# Fitting a helical minibinder to the polar edge of an ArsC family protein

A surface made of charged side chains, amides and exposed backbone poses an awkward chemical problem. Water already solvates such groups well, so a binder has to replace every interaction it displaces, with limited hydrophobic surface to help. The site here, on an ArsC family protein from Peptostreptococcus anaerobius, was of that kind.

The target sequence: MNTLICYKKCTTCKAVEKLMKDQAIDYGIREIDKDNPTKDELKKWKEMSGLDLKRFFNTSGKIYKEMGLSKKLKDIPEDEQFDMLASDGMLVKRPILLLDDSRIFVGPDVKKYLLGELDEDK

The starting minibinder: SEEERRRLERRIRRILRYFAANLNEFAKENGVTSLKEDIREVYRRIQRGGLEDFERIFESMIRVMRRVLREALRLARQ

Predicted complex (target, then binder):
């Protein structure tokens, strides 16, 4: 089962859904603001993805900016960063695509993956 | 090795997906709607196939691409 985690008013999320439908990919929707990621999930997803934890923050979002995280995040312990992300789904970067619980793509990487433009081997 | 095979499989699947995506966008931009399901089937084969299938999948995608091109040219002449 594939899961697309997104926010209903996000234009990027809408574009991703269109691509997935065009490509006949079956998926379920998980609303990031109503069924937000848990701390355990975020830890698992960071490990699965190999991404820096900052990539999981919605750095363009209002909450991120209001908290001044662009300058502070590097000084916050990682465990506390997970607590922050788990406390407010609107702080979490979207979209997130989970393929069969074995592969994960975050933010702009989702569209890049669907378009065959993502180098998954880094 | 098995690791090398999995890496090659991912790289080939990425390339095939890239071509399929560009084919799909070309069809949409040129009003070719009659081959939408054929393009979806290309995506399904790319997703489900492995190293043993990729050459055959690529050949089938080329056939769909030719049909899309012919239809686009037919529409442009109207």
């Amino acid at each position: 089962m594939n899961t697309l985690i997104c926010y209903k008013k996000c234009t990027t999320c809408k574009a991703v859904e269109k691509l997935m439908k065009d490509q006949a990919i079956d998926y379920g929707i998980r609303e990031i603001d109503k069924d937000n990621p848990t701390k355990d999930e975020l830890k698992k997803w960071k490990e699965m993805s190999g991404l820096d934890l900052k990539r999981f923050f919605n750095t363009s979002g209002k909450i991120y900016k209001e908290m001044g995280l662009s300058k502070k995040l590097k000084d916050i312990p990682e465990d506390e960063q997970f607590d922050m992300l788990a406390s407010d789904g609107m702080l979490v970067k979207r979209p997130i695509l989970l393929l069969d619980d074995s592969r994960i793509f975050v933010g702009p990487d989702v569209k890049k993956y669907l378009l065959g433009e993502l180098d998954e081997d880094k | 090795s098995e690791e090398e095979r999995r890496r090659l499989e991912r790289r080939i699947r990425r390339i095939l997906r890239y071509f399929a995506a560009n084919l799909n966008e070309f069809a949409k931009e040129n009003g070719v709607t009659s081959l939408k399901e054929d393009i979806r089937e290309v995506y399904r084969r790319i997703q489900r196939g492995g190293l043993e299938d990729f050459e055959r999948i690529f050949e089938s995608m080329i056939r769909v691409m030719r049909r899309v091109l012919r239809e686009a040219l037919r529409l442009a002449r109207q």

The site had two parts. One was the end of a target helix and the loop after it, comprising K18, K21, D22, Q23, A24 and I25. The other ran from the target's helical Y113, L114 and L115, through G116, into an acidic tail containing E117, L118, D119, E120 and D121. The binder's first helix lay mainly along the tail, while its second faced the region around the target's Q23.

All structures and changes in binding described here were computed, not measured, and reflect how a structure prediction model rated each variant's interface. Every swap was made in the binder, and each variant was built from and compared with the current lead, the best design up to that point.

## 1. Q47R

In the starting design, Q47 on the binder's second helix only grazed the target's Y113. Replacing it with arginine was predicted to boost binding greatly.

R47 hydrogen-bonded to the backbone of the target's Q23 and A24. On the first helix, binder R14 gained a hydrogen bond to the backbone of target G116, while binder R17 traded its bond to Q23 for one to the Y113 backbone and a salt bridge with E120. Arginine's reach and broad, flat guanidinium group probably suited the exposed carbonyls where the target helix ended. This variant became the current lead.

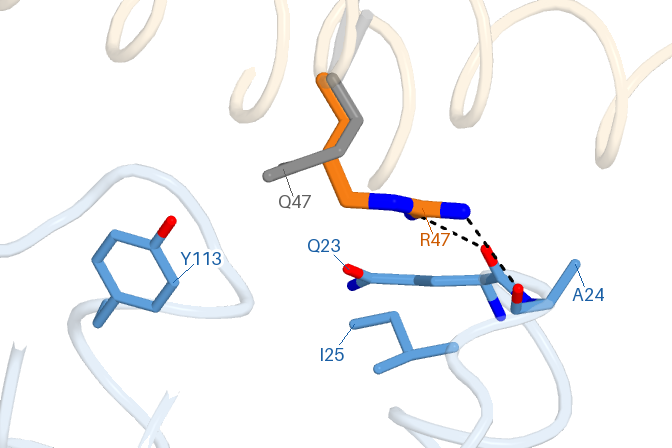
Q47R beside target Q23, A24, I25 and Y113, with the old side chain in gray, the new one in orange and the target's residues in blue. Each close-up shows one of several predicted models, with close polar atoms joined by dashes; a bond that most other predictions lack is treated as absent in the text.

## 2. Y43F

One turn back along the same helix, binder Y43 rested against the target's Q23. Removing its hydroxyl gave a clear boost in predicted binding.

F43 kept the contact with Q23. Binder R47 now also lay against target I25, and binder R17 moved its hydrogen bond from the backbone of Y113 to the side chain. The tyrosine hydroxyl had shown no hydrogen bond to the target, so phenylalanine may have offered the same ring without the cost of shielding a polar group from water. Y43F was carried forward with Q47R.

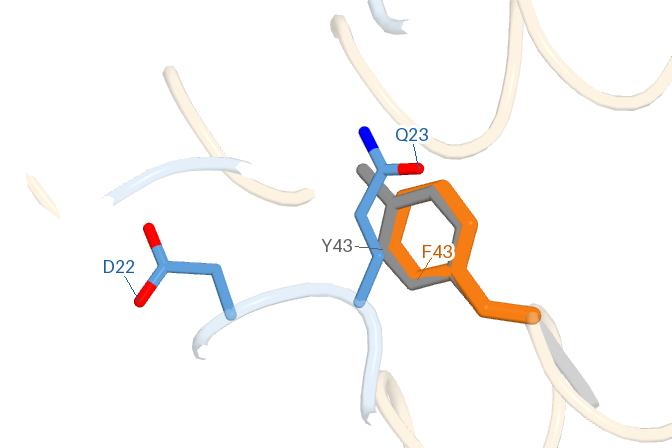
Y43F next to target D22 and Q23.

## 3. R10E + F43I + R47Q

In the current lead, binder R10 formed a salt bridge with target D121, F43 lay against Q23, and R47 engaged the Q23 to I25 stretch. Together, these three swaps were predicted to diminish binding severely.

The model could not place the variant reliably, so there were no new contacts to interpret. An acid facing the acidic tail, the loss of the ring and the return to glutamine could each have contributed.

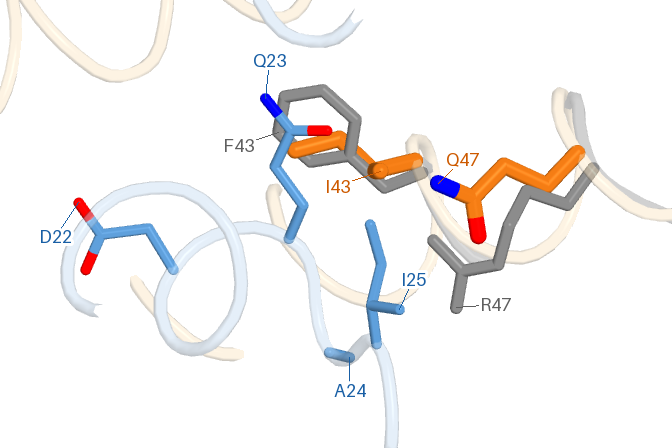
R47Q and F43I near target D22, Q23, A24 and I25, with the variant laid onto the earlier design's pose.

## 4. Y18F + F43M + R47P

Binder Y18 lay over the target's G116 and E117, while F43 and R47 met the region around Q23. Predicted binding fell steeply with this combination, and no trustworthy arrangement of the complex emerged.

Proline tends to disrupt a helix and could not reproduce arginine's hydrogen bonds, which made R47P a natural suspect. With F43 also replaced, however, no swap could be singled out, and the effect of Y18F remained unknown.

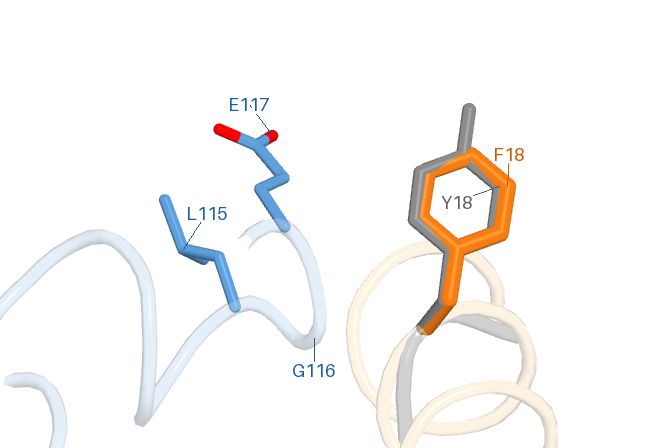
Y18F beside target L115, G116 and E117.

## 5. F43K

Here the binder's ring against target Q23 gave way to lysine, with nothing else altered. The swap was predicted to diminish binding sharply.

The binder's position became uncertain. Although the target's D22 was nearby, a positive charge apparently could not make up for the ring. A flexible chain would offer much less of a flat face for the glutamine to lie against.

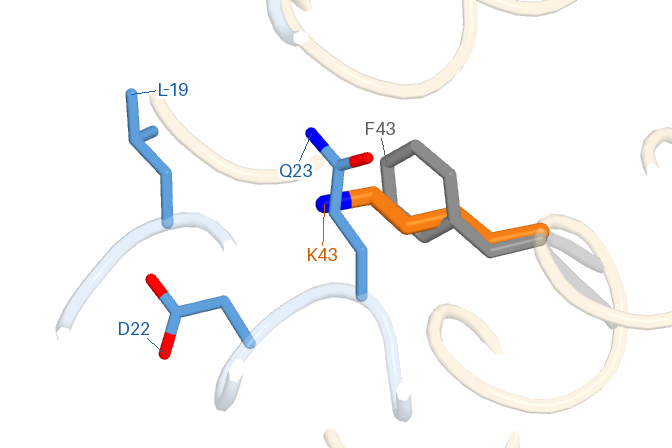
F43K near target L19, D22 and Q23, with the variant laid onto the earlier design's pose.

## 6. R14L

Binder R14 ran along the target's G116, L118 and D119, hydrogen-bonding to the backbone of G116 and L118. Leucine in its place produced a large drop in predicted binding.

L14 still touched G116 and L118, but its side chain could donate no hydrogen bonds. Binder R17 also lost its bond to Y113 and its contact with L114, and binder R47 came away from I25. Nonpolar contact alone seemed insufficient here, probably because the tail's exposed backbone needed a donor.

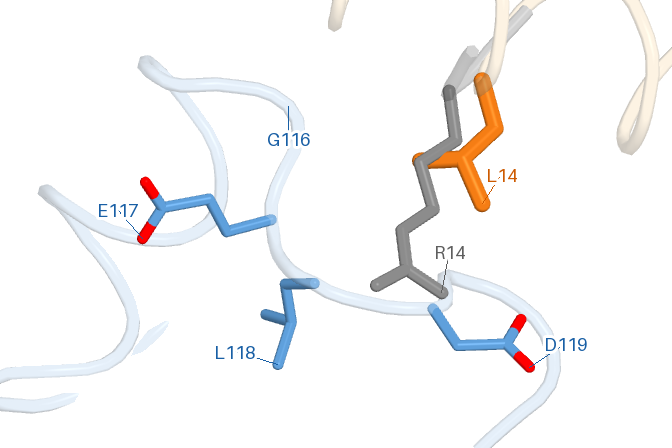
R14L against target G116, E117, L118 and D119.

## 7. R14A + A21L + N24D

All three positions were on the binder's first helix: R14 held the backbone of the target's tail, A21 sat against target L115, and N24 hydrogen-bonded to target D22. The variant was predicted to bind far more weakly than the current lead.

A14 made no lasting contact, L21 merely brushed the target's Q23, L114, L115 and G116, and D24 put a negative charge beside D22. Binder R7 and R10 lost salt bridges with D121, although binder R17 found new hydrogen bonds to Q23 and the Y113 backbone. A loosened tail and charge repulsion were both plausible causes, but their effects could not be separated.

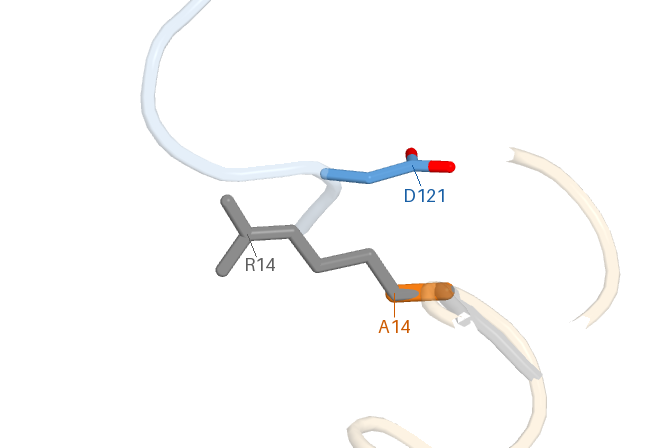
R14A with target D121, the old binder laid onto the new pose.

## 8. E59R

E59, on the binder's third helix, had no persistent contact with the target. Reversing its charge left predicted binding essentially unchanged.

R59 did not engage the target either. Extra positive charge away from the interface appeared to offer little, even against an acidic site, and the swap was not kept.

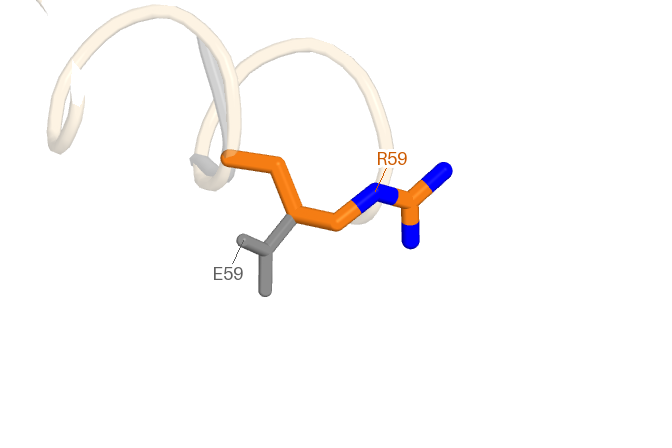
E59R, with no target residue close enough to be drawn.

## 9. F43M

Methionine was now tested alone in place of the binder ring that met target Q23. It was predicted to diminish binding drastically, and the model found no dependable placement for the binder.

Because methionine is nonpolar and of broadly similar size, the result suggested that hydrophobicity was not enough and that the ring's rigid, flat shape mattered. It also showed that F43M alone could have accounted for the loss in variant 4.

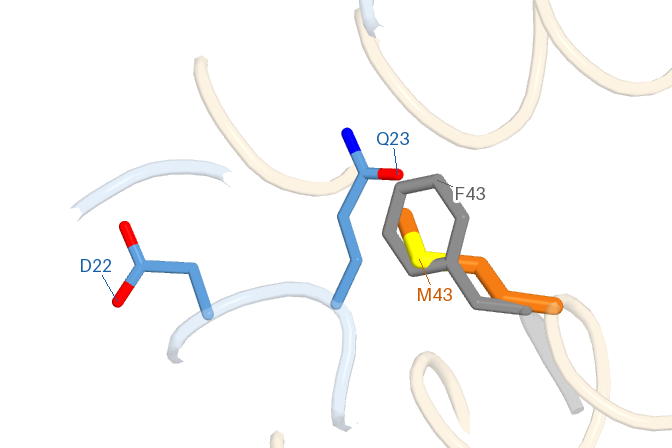
F43M beside target D22 and Q23.

## 10. R40Y

On the binder's second helix, R40 hydrogen-bonded to the backbone of target K21 and leaned on target A24. With tyrosine there, predicted binding was greatly diminished.

Y40 lay against the target's D22 and A24 but made no bond to the K21 backbone. The salt bridge from binder R17 to E120 disappeared, as did the hydrogen bond from binder N24 to D22. Arginine had probably been satisfying an exposed carbonyl near the end of the target helix, which the stiffer tyrosine did not do.

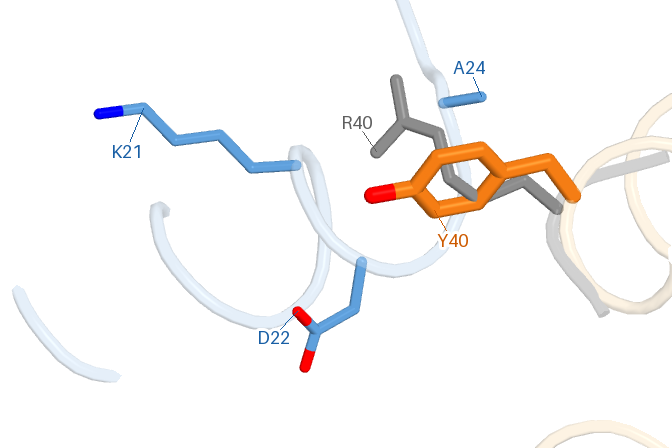
R40Y near target K21, D22 and A24.

## 11. R17L

Binder R17 spread across the target's Y113, L114 and G116, with a hydrogen bond to Y113 and a salt bridge to E120. Swapping it for leucine was predicted to diminish binding, clearly though not drastically.

L17 touched only Y113, and binder N24 lost its bond to target D22. Leucine probably replaced part of the arginine's nonpolar stem, while lacking both its reach and its polar tip.

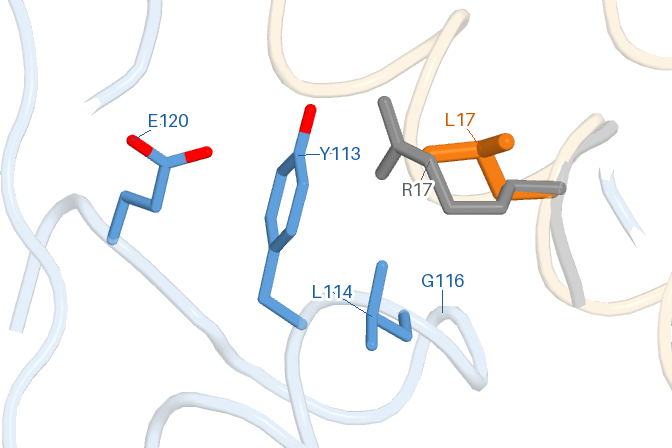
R17L among target Y113, L114, G116 and E120.

## 12. F43N

This swap exchanged the binder's phenylalanine, lying against target Q23, for a small amide. A large loss of predicted binding followed, again without a reliable model of the complex.

Asparagine could in principle hydrogen-bond with glutamine, but it covers much less surface and favors helices less. With charged, flexible nonpolar and small polar replacements all faring poorly, an aromatic ring looked like the relevant feature.

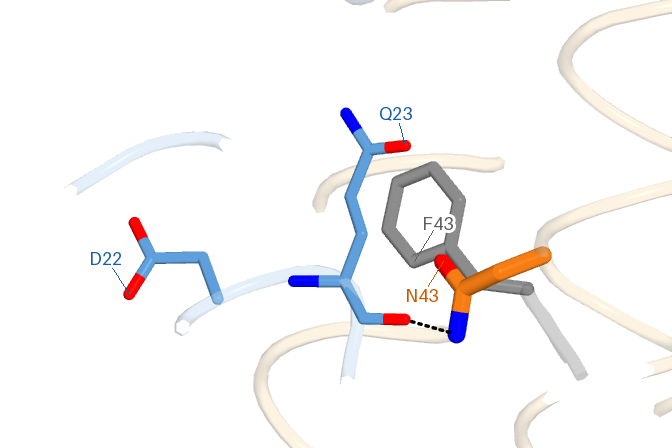
F43N next to target D22 and Q23.

## 13. R47Y

Binder R47 hydrogen-bonded to the backbone of the target's Q23 and A24 and rested on I25. Tyrosine was predicted neither to boost nor to diminish binding appreciably.

Y47 kept the I25 contact and made a hydrogen bond to Q23 itself. Elsewhere, binder R17 shifted its bond to the Y113 backbone and left G116, binder R14 left D119, and binder R10 came near the like-charged target R103. Position 47 thus did not seem to require a charge, and a long side chain with a flat, hydrogen-bonding end may have been enough. The current lead retained arginine.

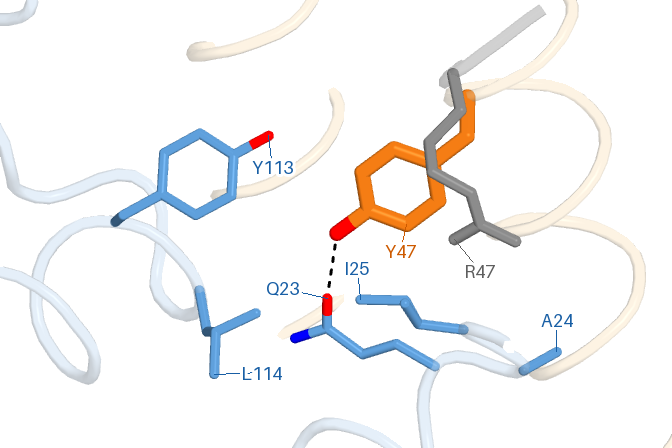
R47Y with target Q23, A24, I25, Y113 and L114.

## 14. R47K

Lysine preserved the positive charge of binder R47, whose partners were the target's Q23, A24 and I25. The swap was predicted to diminish binding heavily.

K47 formed no stable contact with the target, and binder R17 lost its salt bridge with E120. Alongside the tyrosine result, this argued for shape and hydrogen-bond geometry over charge. Lysine's compact ammonium tip probably could not both span the backbone carbonyls and cover I25.

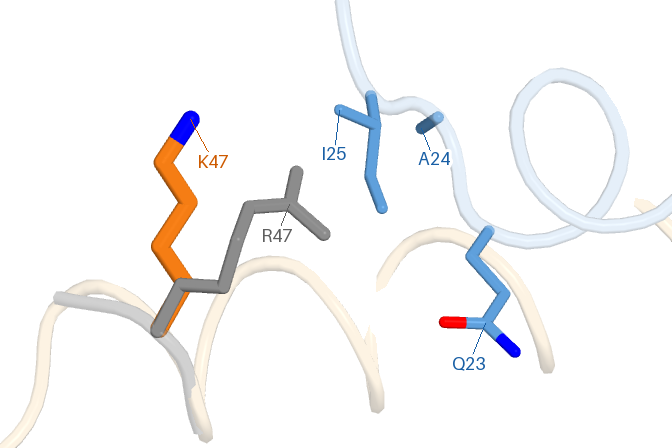
R47K beside target Q23, A24 and I25.

## 15. R14A + R40L + R47A

Each of these binder arginines hydrogen-bonded to the target's backbone: R14 at G116 and L118, R40 at K21, and R47 at Q23 and A24. Replacing them all with nonpolar residues cut predicted binding severely and left the binder without a well-defined position.

The loss fitted the single swaps at these positions, since donors were removed from both parts of the site at once. It could not show which removal cost most.

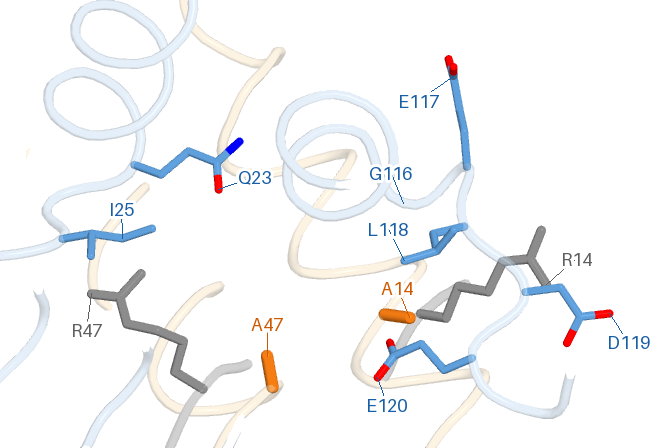
R14A and R47A with target Q23, I25, G116, E117, L118, D119 and E120, the variant laid onto the earlier design's pose.

## 16. A21V + N22R + K28E

On the binder's first helix, A21 touched target L115 and N22 had no regular partner. Binder K28 formed a salt bridge with target D22 but also sat near the positive target K18. The three swaps together were predicted to boost binding clearly.

V21 stayed against L115, and R22 formed a salt bridge with target E117. E28 paired with target K18 at the price of lying near D22, which gained a new partner in binder K36. Binder R14 gave up its hydrogen bond to G116 and its packing against L118 and D119, but kept its bond to the L118 backbone.

Better charge pairing and a fuller contact with L115 were reasonable explanations, though no swap was tested alone. All three were carried into the new lead.

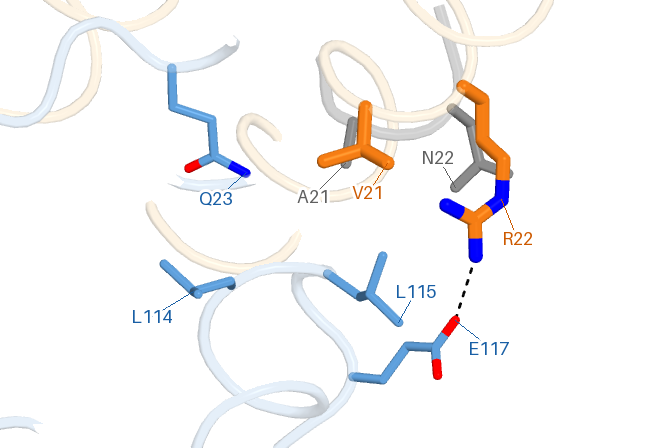
A21V and N22R near target Q23, L114, L115 and E117.

## 17. R14E

In the current lead, binder R14 lay against target G116 and hydrogen-bonded to the L118 backbone. Reversing its charge was predicted to diminish binding by a wide margin.

The binder adopted a different pose, with E14 near the target's negative E117. Glutamate could not donate to a backbone carbonyl and was probably repelled by the tail. As with leucine, the result pointed to a need for arginine's polar end.

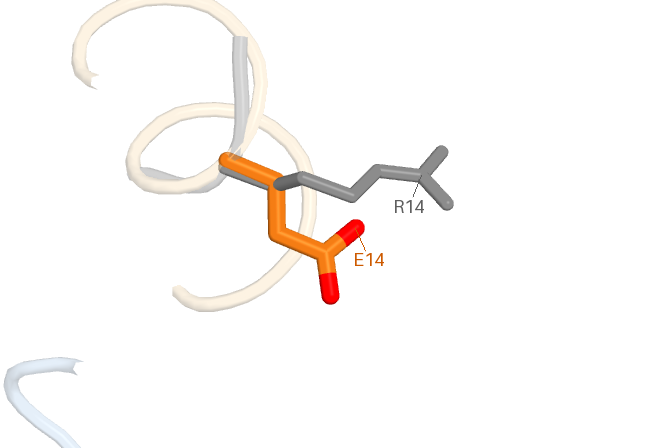
R14E with the old binder laid onto the new pose and no target residue close enough to be drawn.

## 18. R10M

Binder R10 formed a salt bridge with D121, near the end of the target's tail. Methionine, also long but uncharged, brought a steep decline in predicted binding.

M10 had no consistent target contact. Binder R7 also lost touch with D121, and binder R17 with G116. The salt bridge had likely helped hold the tail along the first helix, supporting neighboring contacts as well.

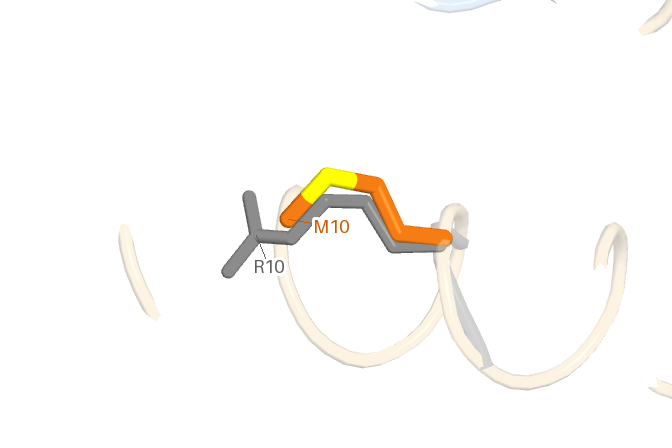
R10M with the old binder laid onto the new pose and no target residue near enough to be shown.

## 19. R7F + E28L + F43Y

Binder R7 rested against target D121, E28 paired with target K18 while lying near D22, and F43 covered target Q23. This combination was predicted to diminish binding strongly.

F7 still touched D121, L28 made only glancing contact with K18, and Y43 lay against D22 and Q23. Target D22 lost both its hydrogen bond from binder N24 and its salt bridge with binder K36. Disruption of this polar network was a plausible cause, and tyrosine had already ranked below phenylalanine at position 43, but the loss could not be assigned to any one swap.

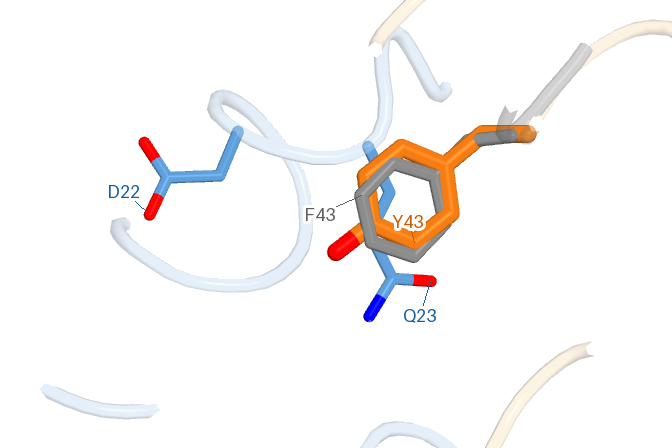
F43Y beside target D22 and Q23.

## What this target wants from a binder

The best design was variant 16, carrying A21V + N22R + K28E + Y43F + Q47R. It had a confidently modelled interface and was predicted to bind far better than the starting design.

Its sequence: SEEERRRLERRIRRILRYFAVRLNEFAEENGVTSLKEDIREVFRRIRRGGLEDFERIFESMIRVMRRVLREALRLARQ

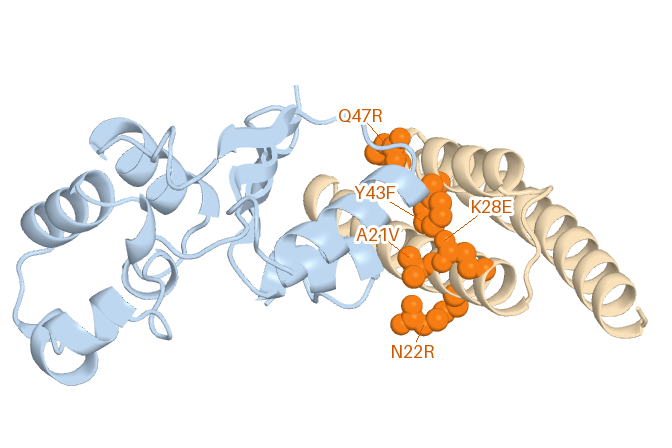
The whole final complex, with the target in pale blue, the binder in pale orange and the side chains that differ from the start as orange spheres.

Along the target's tail, the predictions favored arginines on the binder's first helix. R10 paired with D121, as did R11 in the final model, while R14 bonded to the L118 backbone and R17 engaged Y113, L114 and G116. Nonpolar replacements at 10, 14 and 17 all diminished predicted binding, as did an acid at 14.

Around the target's Q23, the predictions favored phenylalanine at binder position 43, with tyrosine second and every nonaromatic replacement far behind. They preferred arginine over tyrosine at 40, where it bonded to the backbone of target K21. Position 47 did best with a long, flat-ended hydrogen-bond donor that also covered I25: arginine or tyrosine, rather than lysine or glutamine.

Binder V21 against L115, R22 opposite E117 and E28 opposite target K18 were supported only as a set. Overall, the predictions favored side chains that satisfied the target's exposed backbone and paired with particular charges. They argued against trading those groups for nonpolar bulk, giving up the ring at 43, or treating lysine as equivalent to arginine.